User: The target is mono-oxygenase ydhR from Palleronia: MHALIRFDTTDADAFLDAYASASERRDQAGLTQLQLWREQGTSAVWGLYDVADREKVAEWLSSETGLRNTLSGTEAHYLGTV

The starting antibody Fv, with heavy (H:) and light (L:) chains each numbered sequentially, is: VH: QVQLQESGPGLVKPSETLSLTCTVSGGVSIRDFPSVGWIRQPPGKGLEWIGSIYYGGITNYNPSLKSRVTISVDTSKNQFSLKMNSMTAADTAVYYCARPWYLIIGLPNPRISNEIDYWGQGTLVTVSS VL: QSALTQPPSVSGAPGQRVAISCTGSSANIGANQWVHWYQQLPRTAPKLLIYGNKNRPSGVPDRFSGSQSGTSASLVITGLQPEDEADYFCQSWDNSLEAIVFGTGTKVTVL

Predicted complex (target, then binder):
Amino acid sequence: MHALIRFDTTDADAFLDAYASASERRDQAGLTQLQLWREQGTSAVWGLYDVADREKVAEWLSSETGLRNTLSGTEAHYLGTV
Amino acid sequence: QVQLQESGPGLVKPSETLSLTCTVSGGVSIRDFPSVGWIRQPPGKGLEWIGSIYYGGITNYNPSLKSRVTISVDTSKNQFSLKMNSMTAADTAVYYCARPWYLIIGLPNPRISNEIDYWGQGTLVTVSS
Amino acid sequence: QSALTQPPSVSGAPGQRVAISCTGSSANIGANQWVHWYQQLPRTAPKLLIYGNKNRPSGVPDRFSGSQSGTSASLVITGLQPEDEADYFCQSWDNSLEAIVFGTGTKVTVL
């Protein structure tokens, strides 16, 4: 199953540094990064992931304090194939 | 260190409008907050969320209060405010400004996290004749 | 009335374990919404104690723990200390109200 996550940031470079440092915790949450994009014209960062466990992903998003300091909000969508 | 401080009158007459301001300090801009909001607590009683304004200007108010409440942001002064019309004795409370977090997962039935990680000191507002 | 119900009070001696329940409904905790907890020391503002059901902010001792099951959540304090005497509130999101809701509050007394 896939997740599309928008990270609302005020400083995309600071977020991307913190994000790179969180790779082990993302792996433990069962996220496999398929794409990572910076939205043109804003500081938002988008990630597309293959997801093993919705509950672990939700826990990671709710608890990851290193990213939290670089974020103004987060929105995640779980996607199925049609 | 993010600091929030309420200011405004401590006494309001019945039927009048309450106007409170929250000043944000500690080297941060209110533009960087995920949201801002107001919570109140009648003396000796529990907490009641009044409303929040989110990144992008979207407002959400407690349904029981929304007809008399307006929350607004002034980024140039690093402040946000509460205006509450038609005050009664039941509105006597400590009023807190606050910074709720913002996490939304899964639509149309989203899982939402908006814990309040910063609180002002609170200001007592008494409504009496 | 309140969408989240807590016992009005609980008590324990120093070193003991106390538990505070937070009972919600299918519109909030039962809809898999997160539960957060606040500690309010006398004459002070509330302070975030637990977020996302079980996570502790920096500076909160590990004797505070949270859990969620079904339509309810629980805050547990182990090794109770005199400074834990305070009011404790749970918080969640209510889908029906489209609102932040707080629990009724629990006073913890250290004997």

Reply: None of these binders has been made or assayed, so every structure and binding effect here is a prediction.

User: What does H:W101F do in the first round?

Reply: It is expected to enhance affinity greatly and becomes the baseline. In CDR-H3, tryptophan lies against the target's R68 and L71; phenylalanine keeps both and adds S72 and G73, while H:F33 gains target T10. The smaller ring probably fits more snugly beside the target strand.

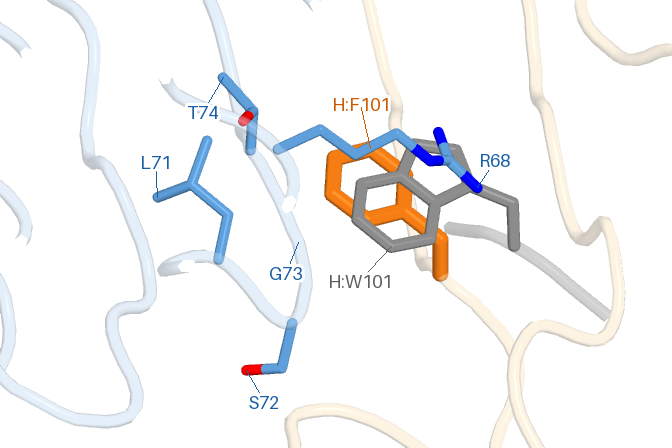
H:W101F beside target R68, L71, S72 and G73, with the old side chain gray, the new one orange and target residues blue. The close-ups each come from a single predicted structure, whose polar contacts are dashed; the text counts only contacts that most of the models share.

User: And H:F101G?

Reply: Predicted binding is far weaker, so phenylalanine stays. Glycine has no side chain to cover R68, L71, S72 and G73, and the complex cannot be modelled reliably. The ring appears to be an anchor.

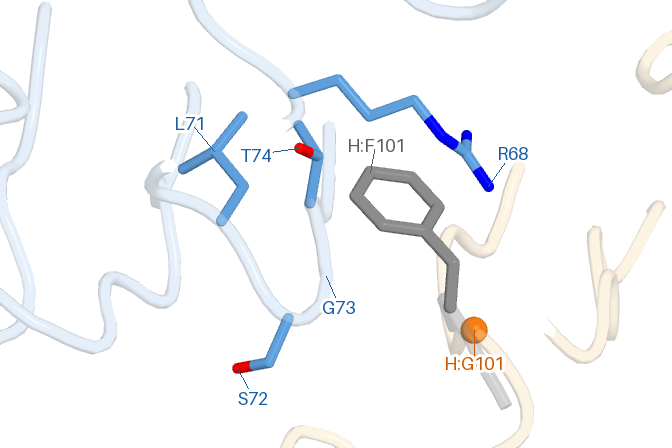
H:F101G overlaid on the earlier pose, near target R68, L71 and S72.

User: What about H:P34G + H:Y102F + L:Y51G + L:K54T?

Reply: The set is predicted to be very harmful and is dropped. In CDR-L2, L:Y51 loses its hydrogen bond to the S63 backbone and its contact with R68, and the L:K54 salt bridge to E59 disappears. H:G34 in CDR-H1 leaves D8 and only grazes S72, while H:F102 in CDR-H3 keeps backbone bonding to T74 but not S72. No single loss can be blamed.

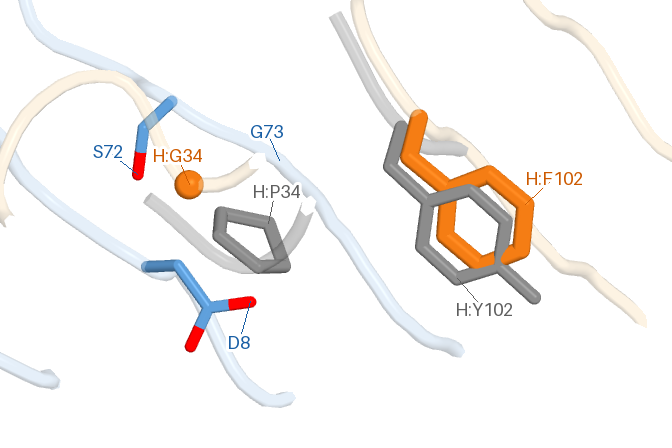
H:Y102F and H:P34G near target D8, S72 and G73.

User: How does H:Y55W + H:F101M + H:I105N + H:G106L fare?

Reply: It is expected to reduce affinity sharply, and the baseline stands. No dependable pose emerges. The changes remove the H:F101 ring, replace the CDR-H2 tyrosine that hydrogen-bonds to target R6, and put a polar group where H:I105 meets A58, L61, A76 and Y78. Any of these, or the added bulk at H:106, could matter.

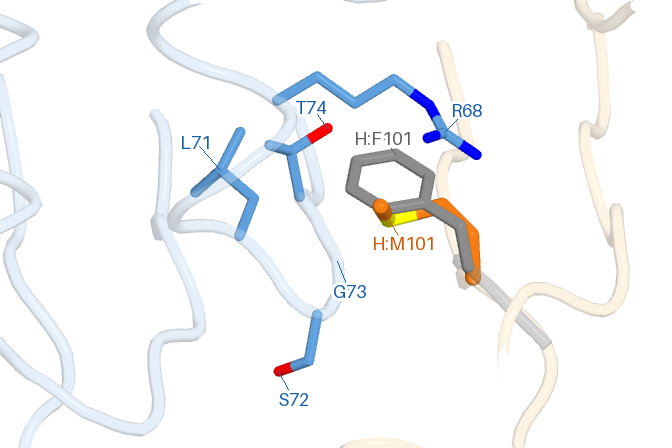
H:F101M near target R68, L71 and S72.

User: What happens with H:E115Q + L:N55H?

Reply: Predicted binding is much weaker, so neither is kept. Neutral glutamine in CDR-H3 cannot form the glutamate's salt bridge with R68. In CDR-L2, histidine still touches S63 but trades a hydrogen bond with the S62 backbone for one with E59. The lost charge pair is a plausible cause, though it is not isolated.

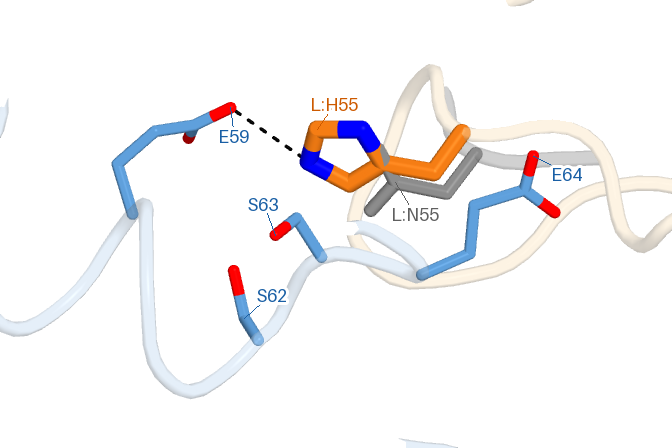
L:N55H among target E59, S62, S63 and E64.

User: And H:P34V + H:Y102H?

Reply: The pair is predicted to be harmless but offers no gain, so the baseline holds. Valine touches D8 and S72 as proline does. Histidine preserves the bonds to S72 and T74, which run between backbones and so need no particular side chain.

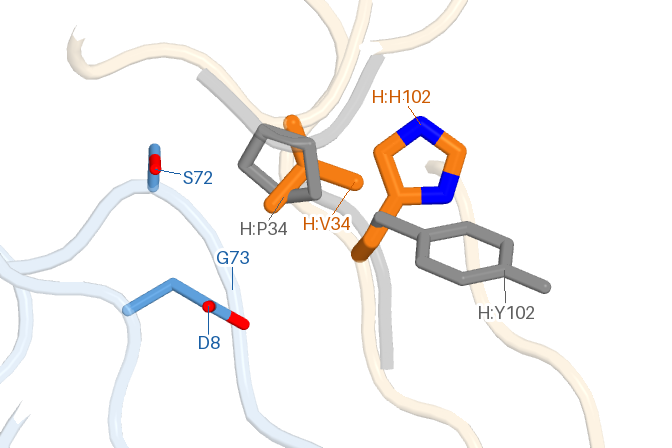
H:P34V and H:Y102H beside target D8, S72 and G73.

User: What comes of H:F101L + H:L103F + H:D117T + L:R56Y?

Reply: Predicted affinity falls steeply, and the set is discarded. The binder has no reliable placement. In CDR-H3, the H:F101 ring and the H:D117 salt bridge to R68 both go, and a larger residue replaces H:L103 against L61, S62 and T74. Framework residue L:R56 has no lasting target contact to lose.

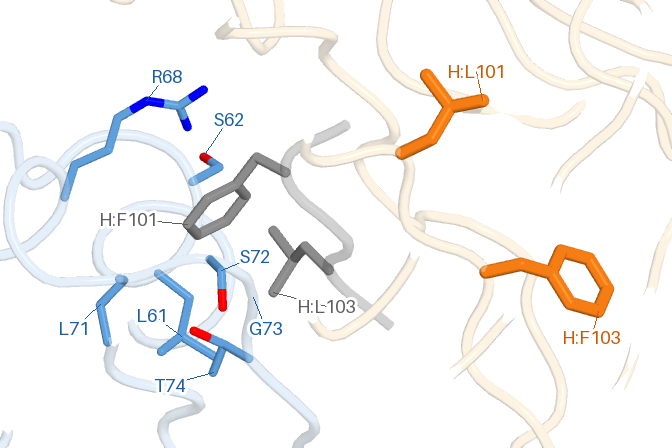
H:F101L and H:L103F overlaid on the earlier pose, near target L61, S62, R68 and L71.

User: What does H:I104N do?

Reply: Predicted binding is essentially unchanged, and isoleucine stays. Asparagine gives up the contact with E75 but keeps the backbone hydrogen bonds to T74 and A76. This part of CDR-H3 pairs with a target strand, apparently relying mostly on its main chain.

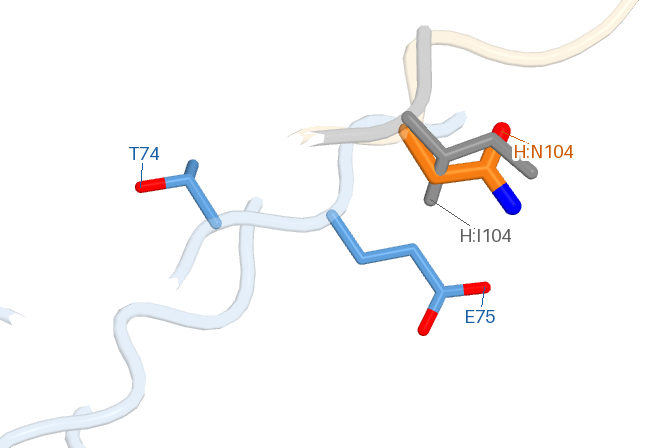
H:I104N beside target T74 and E75.

User: And its neighbour, H:L103R?

Reply: That is predicted to be severely harmful and is rejected. Leucine nestles against L61, S62 and T74, between a target helix and the strand; with arginine, no trustworthy complex forms. A long, charged side chain probably suits this uncharged niche poorly.

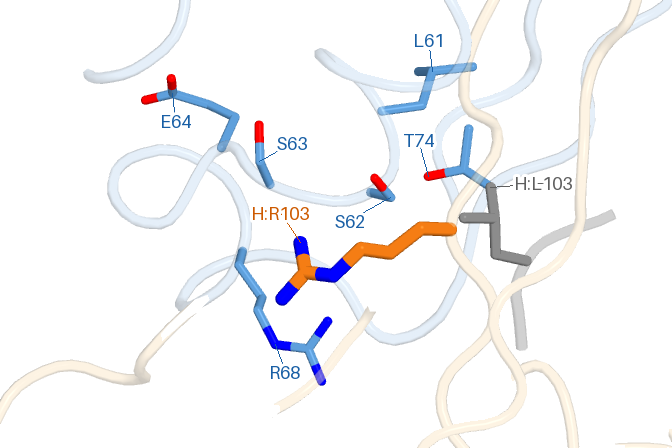
H:L103R overlaid on the earlier pose, near target L61, S62 and T74.

User: What about H:G106K?

Reply: Predicted binding is stronger, making this the new baseline. Glycine in CDR-H3 only brushes A76 and Y78, whereas lysine lies along E75 and H77 and makes a backbone hydrogen bond with A76. H:L107 gains Y78, though H:I105 loses A76. No salt bridge appears, so the benefit may come from added surface contact and firmer strand pairing.

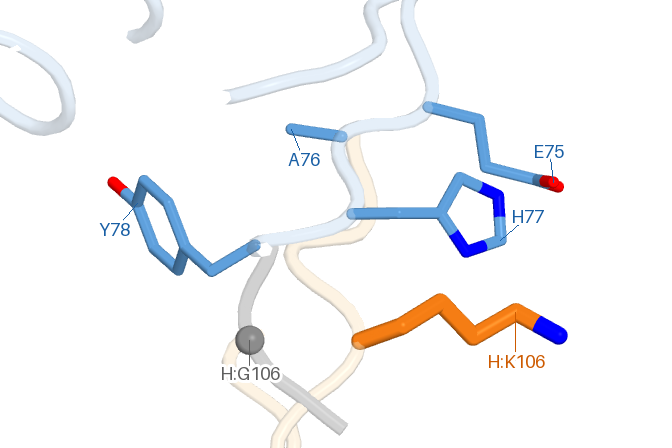
H:G106K alongside target E75, A76, H77 and Y78.

User: How does H:L103H + H:I104R + H:L107G + L:K54D turn out?

Reply: It is expected to reduce affinity greatly and is not carried forward. H:H103 keeps L61 and hydrogen-bonds to T74 but loses S62, while H:R104 retains the isoleucine's contacts. H:G107 leaves Y78, and H:I105 slips off L61. L:D54 forfeits the salt bridge to E59, which would tend to repel another acid.

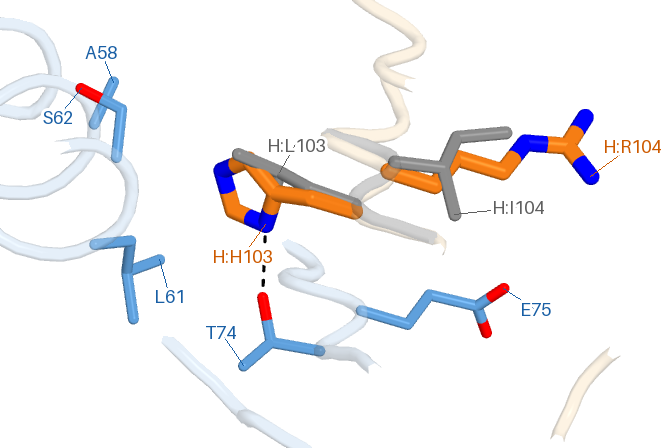
H:I104R and H:L103H near target L61, S62, T74 and E75.

User: And H:P34L + H:I116L?

Reply: Together they are predicted to be helpful, and both join the baseline. Neither leucine holds a contact with the target, so the proline's contacts with D8 and S72 vanish. CDR-H1 shifts: H:F33 moves from T10 to D8, T42 and S43, and H:D32 releases T10 and S72. The gain may be indirect, through loop shape, and cannot be assigned to either change.

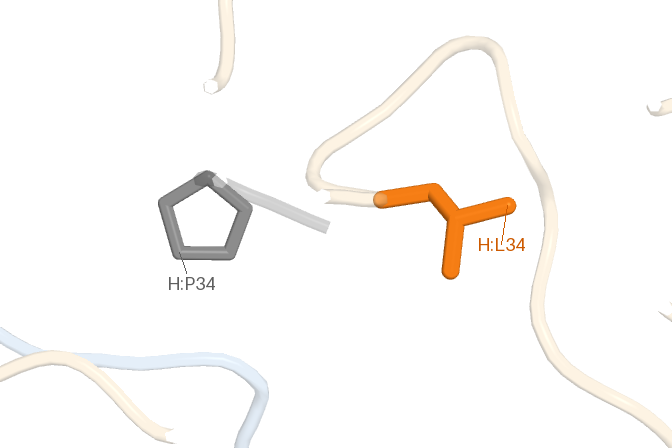
H:P34L with the old binder overlaid on the new pose, and no target residue near enough to draw.

User: What is the effect of H:D32G + H:G56S + H:P100S + H:E115D?

Reply: The set is expected to enhance affinity, so all four are adopted. The shorter H:D115 keeps the salt bridge to R68, and H:S100 skims S72 as proline does. H:G32 loses faint contacts with T42 and S43, and H:56 in CDR-H2 remains off the interface. These contacts do not explain the improvement.

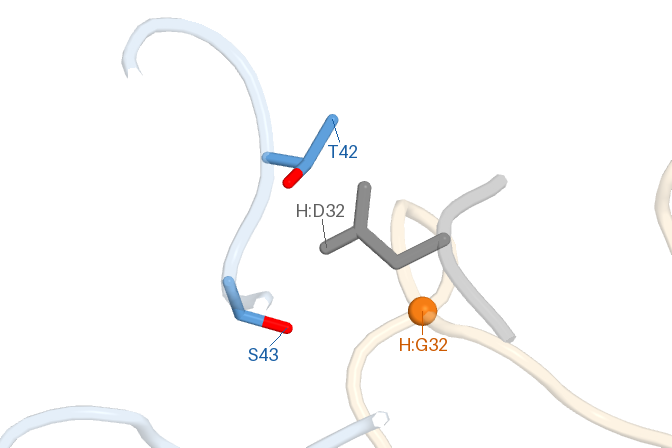
H:D32G near target T42 and S43.

User: What about H:I104F + L:N55F?

Reply: Predicted binding is weaker, and the baseline is unchanged. H:F104 keeps the strand bonds and the E75 contact. L:F55 still touches S63, but its ring cannot hydrogen-bond to the S62 backbone, and L:W34 also loses its bond to S62. That suggests the cost lies in the light chain.

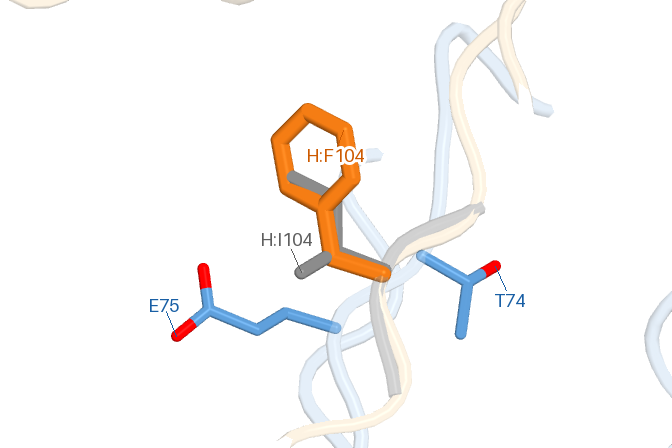
H:I104F beside target T74 and E75.

User: And H:Y102T + L:K54H?

Reply: This pair is predicted to be harmful and is set aside. In this baseline, H:Y102 hydrogen-bonds to D8 and rests against D8, S72 and G73; threonine keeps only the backbone bonds to S72 and T74. L:H54 turns the E59 salt bridge into a hydrogen bond, and H:D117 loses its bridge to R68. New contacts from H:F101 to G73 and H:I105 to L61 apparently do not compensate.

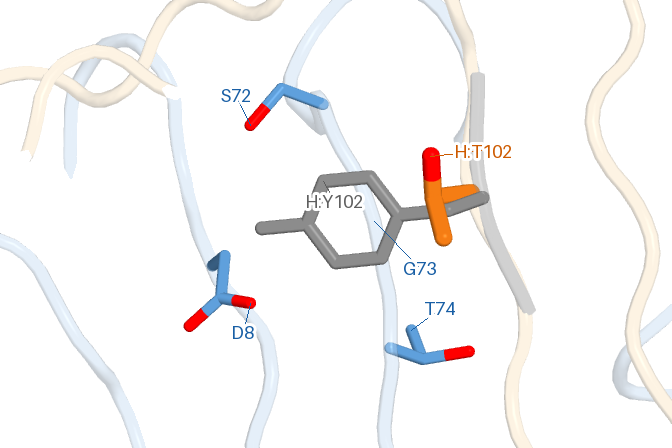
H:Y102T near target D8, S72, G73 and T74.

User: What does H:L103I + H:I104Y do?

Reply: Expected affinity is about the same, so the baseline remains. H:I103, hydrophobic and the same size as leucine, keeps L61 and S62. H:Y104 preserves the strand bonds and the E75 contact, and H:I105 picks up L61.

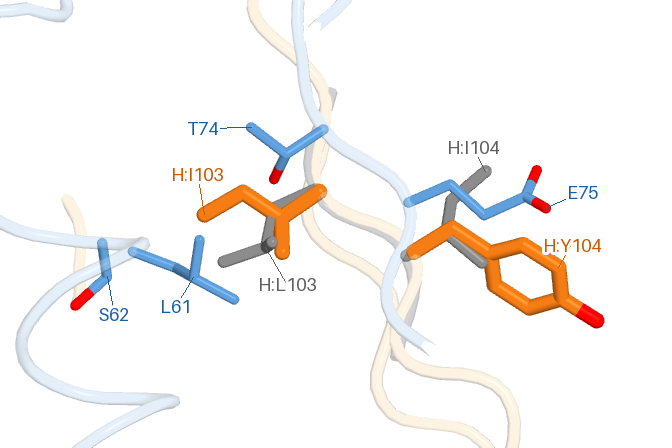
H:I104Y and H:L103I near target L61, S62, T74 and E75.

User: Which design is best overall, and what does this target want?

Reply: The best carries H:D32G + H:P34L + H:G56S + H:P100S + H:W101F + H:G106K + H:E115D + H:I116L, and its predicted binding is far stronger than the starting design's, with a confidently modelled interface.

Its sequence is: VH: QVQLQESGPGLVKPSETLSLTCTVSGGVSIRGFLSVGWIRQPPGKGLEWIGSIYYSGITNYNPSLKSRVTISVDTSKNQFSLKMNSMTAADTAVYYCARSFYLIIKLPNPRISNDLDYWGQGTLVTVSS VL: QSALTQPPSVSGAPGQRVAISCTGSSANIGANQWVHWYQQLPRTAPKLLIYGNKNRPSGVPDRFSGSQSGTSASLVITGLQPEDEADYFCQSWDNSLEAIVFGTGTKVTVL

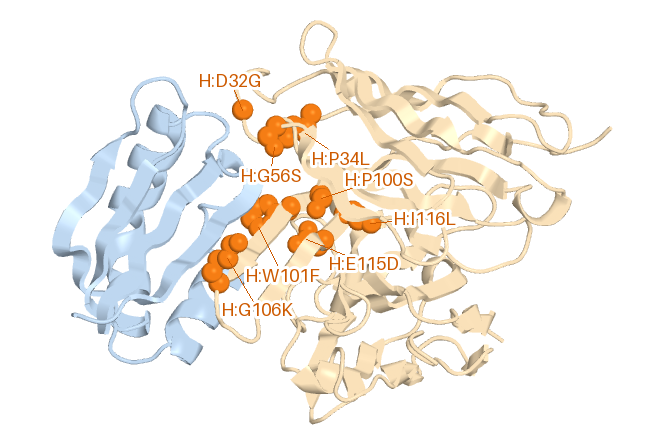
The whole final complex, with the target pale blue, the binder pale orange and side chains that differ from the start as orange spheres.

The predictions favor a CDR-H3 that pairs its backbone with target S72, T74 and A76 through H:102, H:104 and H:106. They favor phenylalanine at H:101 against R68 and L71, leucine or isoleucine at H:103 against L61 and S62, and lysine at H:106 along E75 and H77. H:104 accepts varied side chains.

Evidence from combined changes is less direct, but supports hydrophobic residues at H:105 and H:107 near Y78, an aromatic at H:102, and acids at H:115 and H:117 facing R68. In the light chain, it supports L:K54 opposite E59, and L:Y51 and L:N55 hydrogen-bonding around S62 to E64.

The predictions argue most clearly against glycine at H:101 and arginine at H:103. They also caution against breaking the salt bridges to R68 and E59 or removing the hydrogen bonds to S62.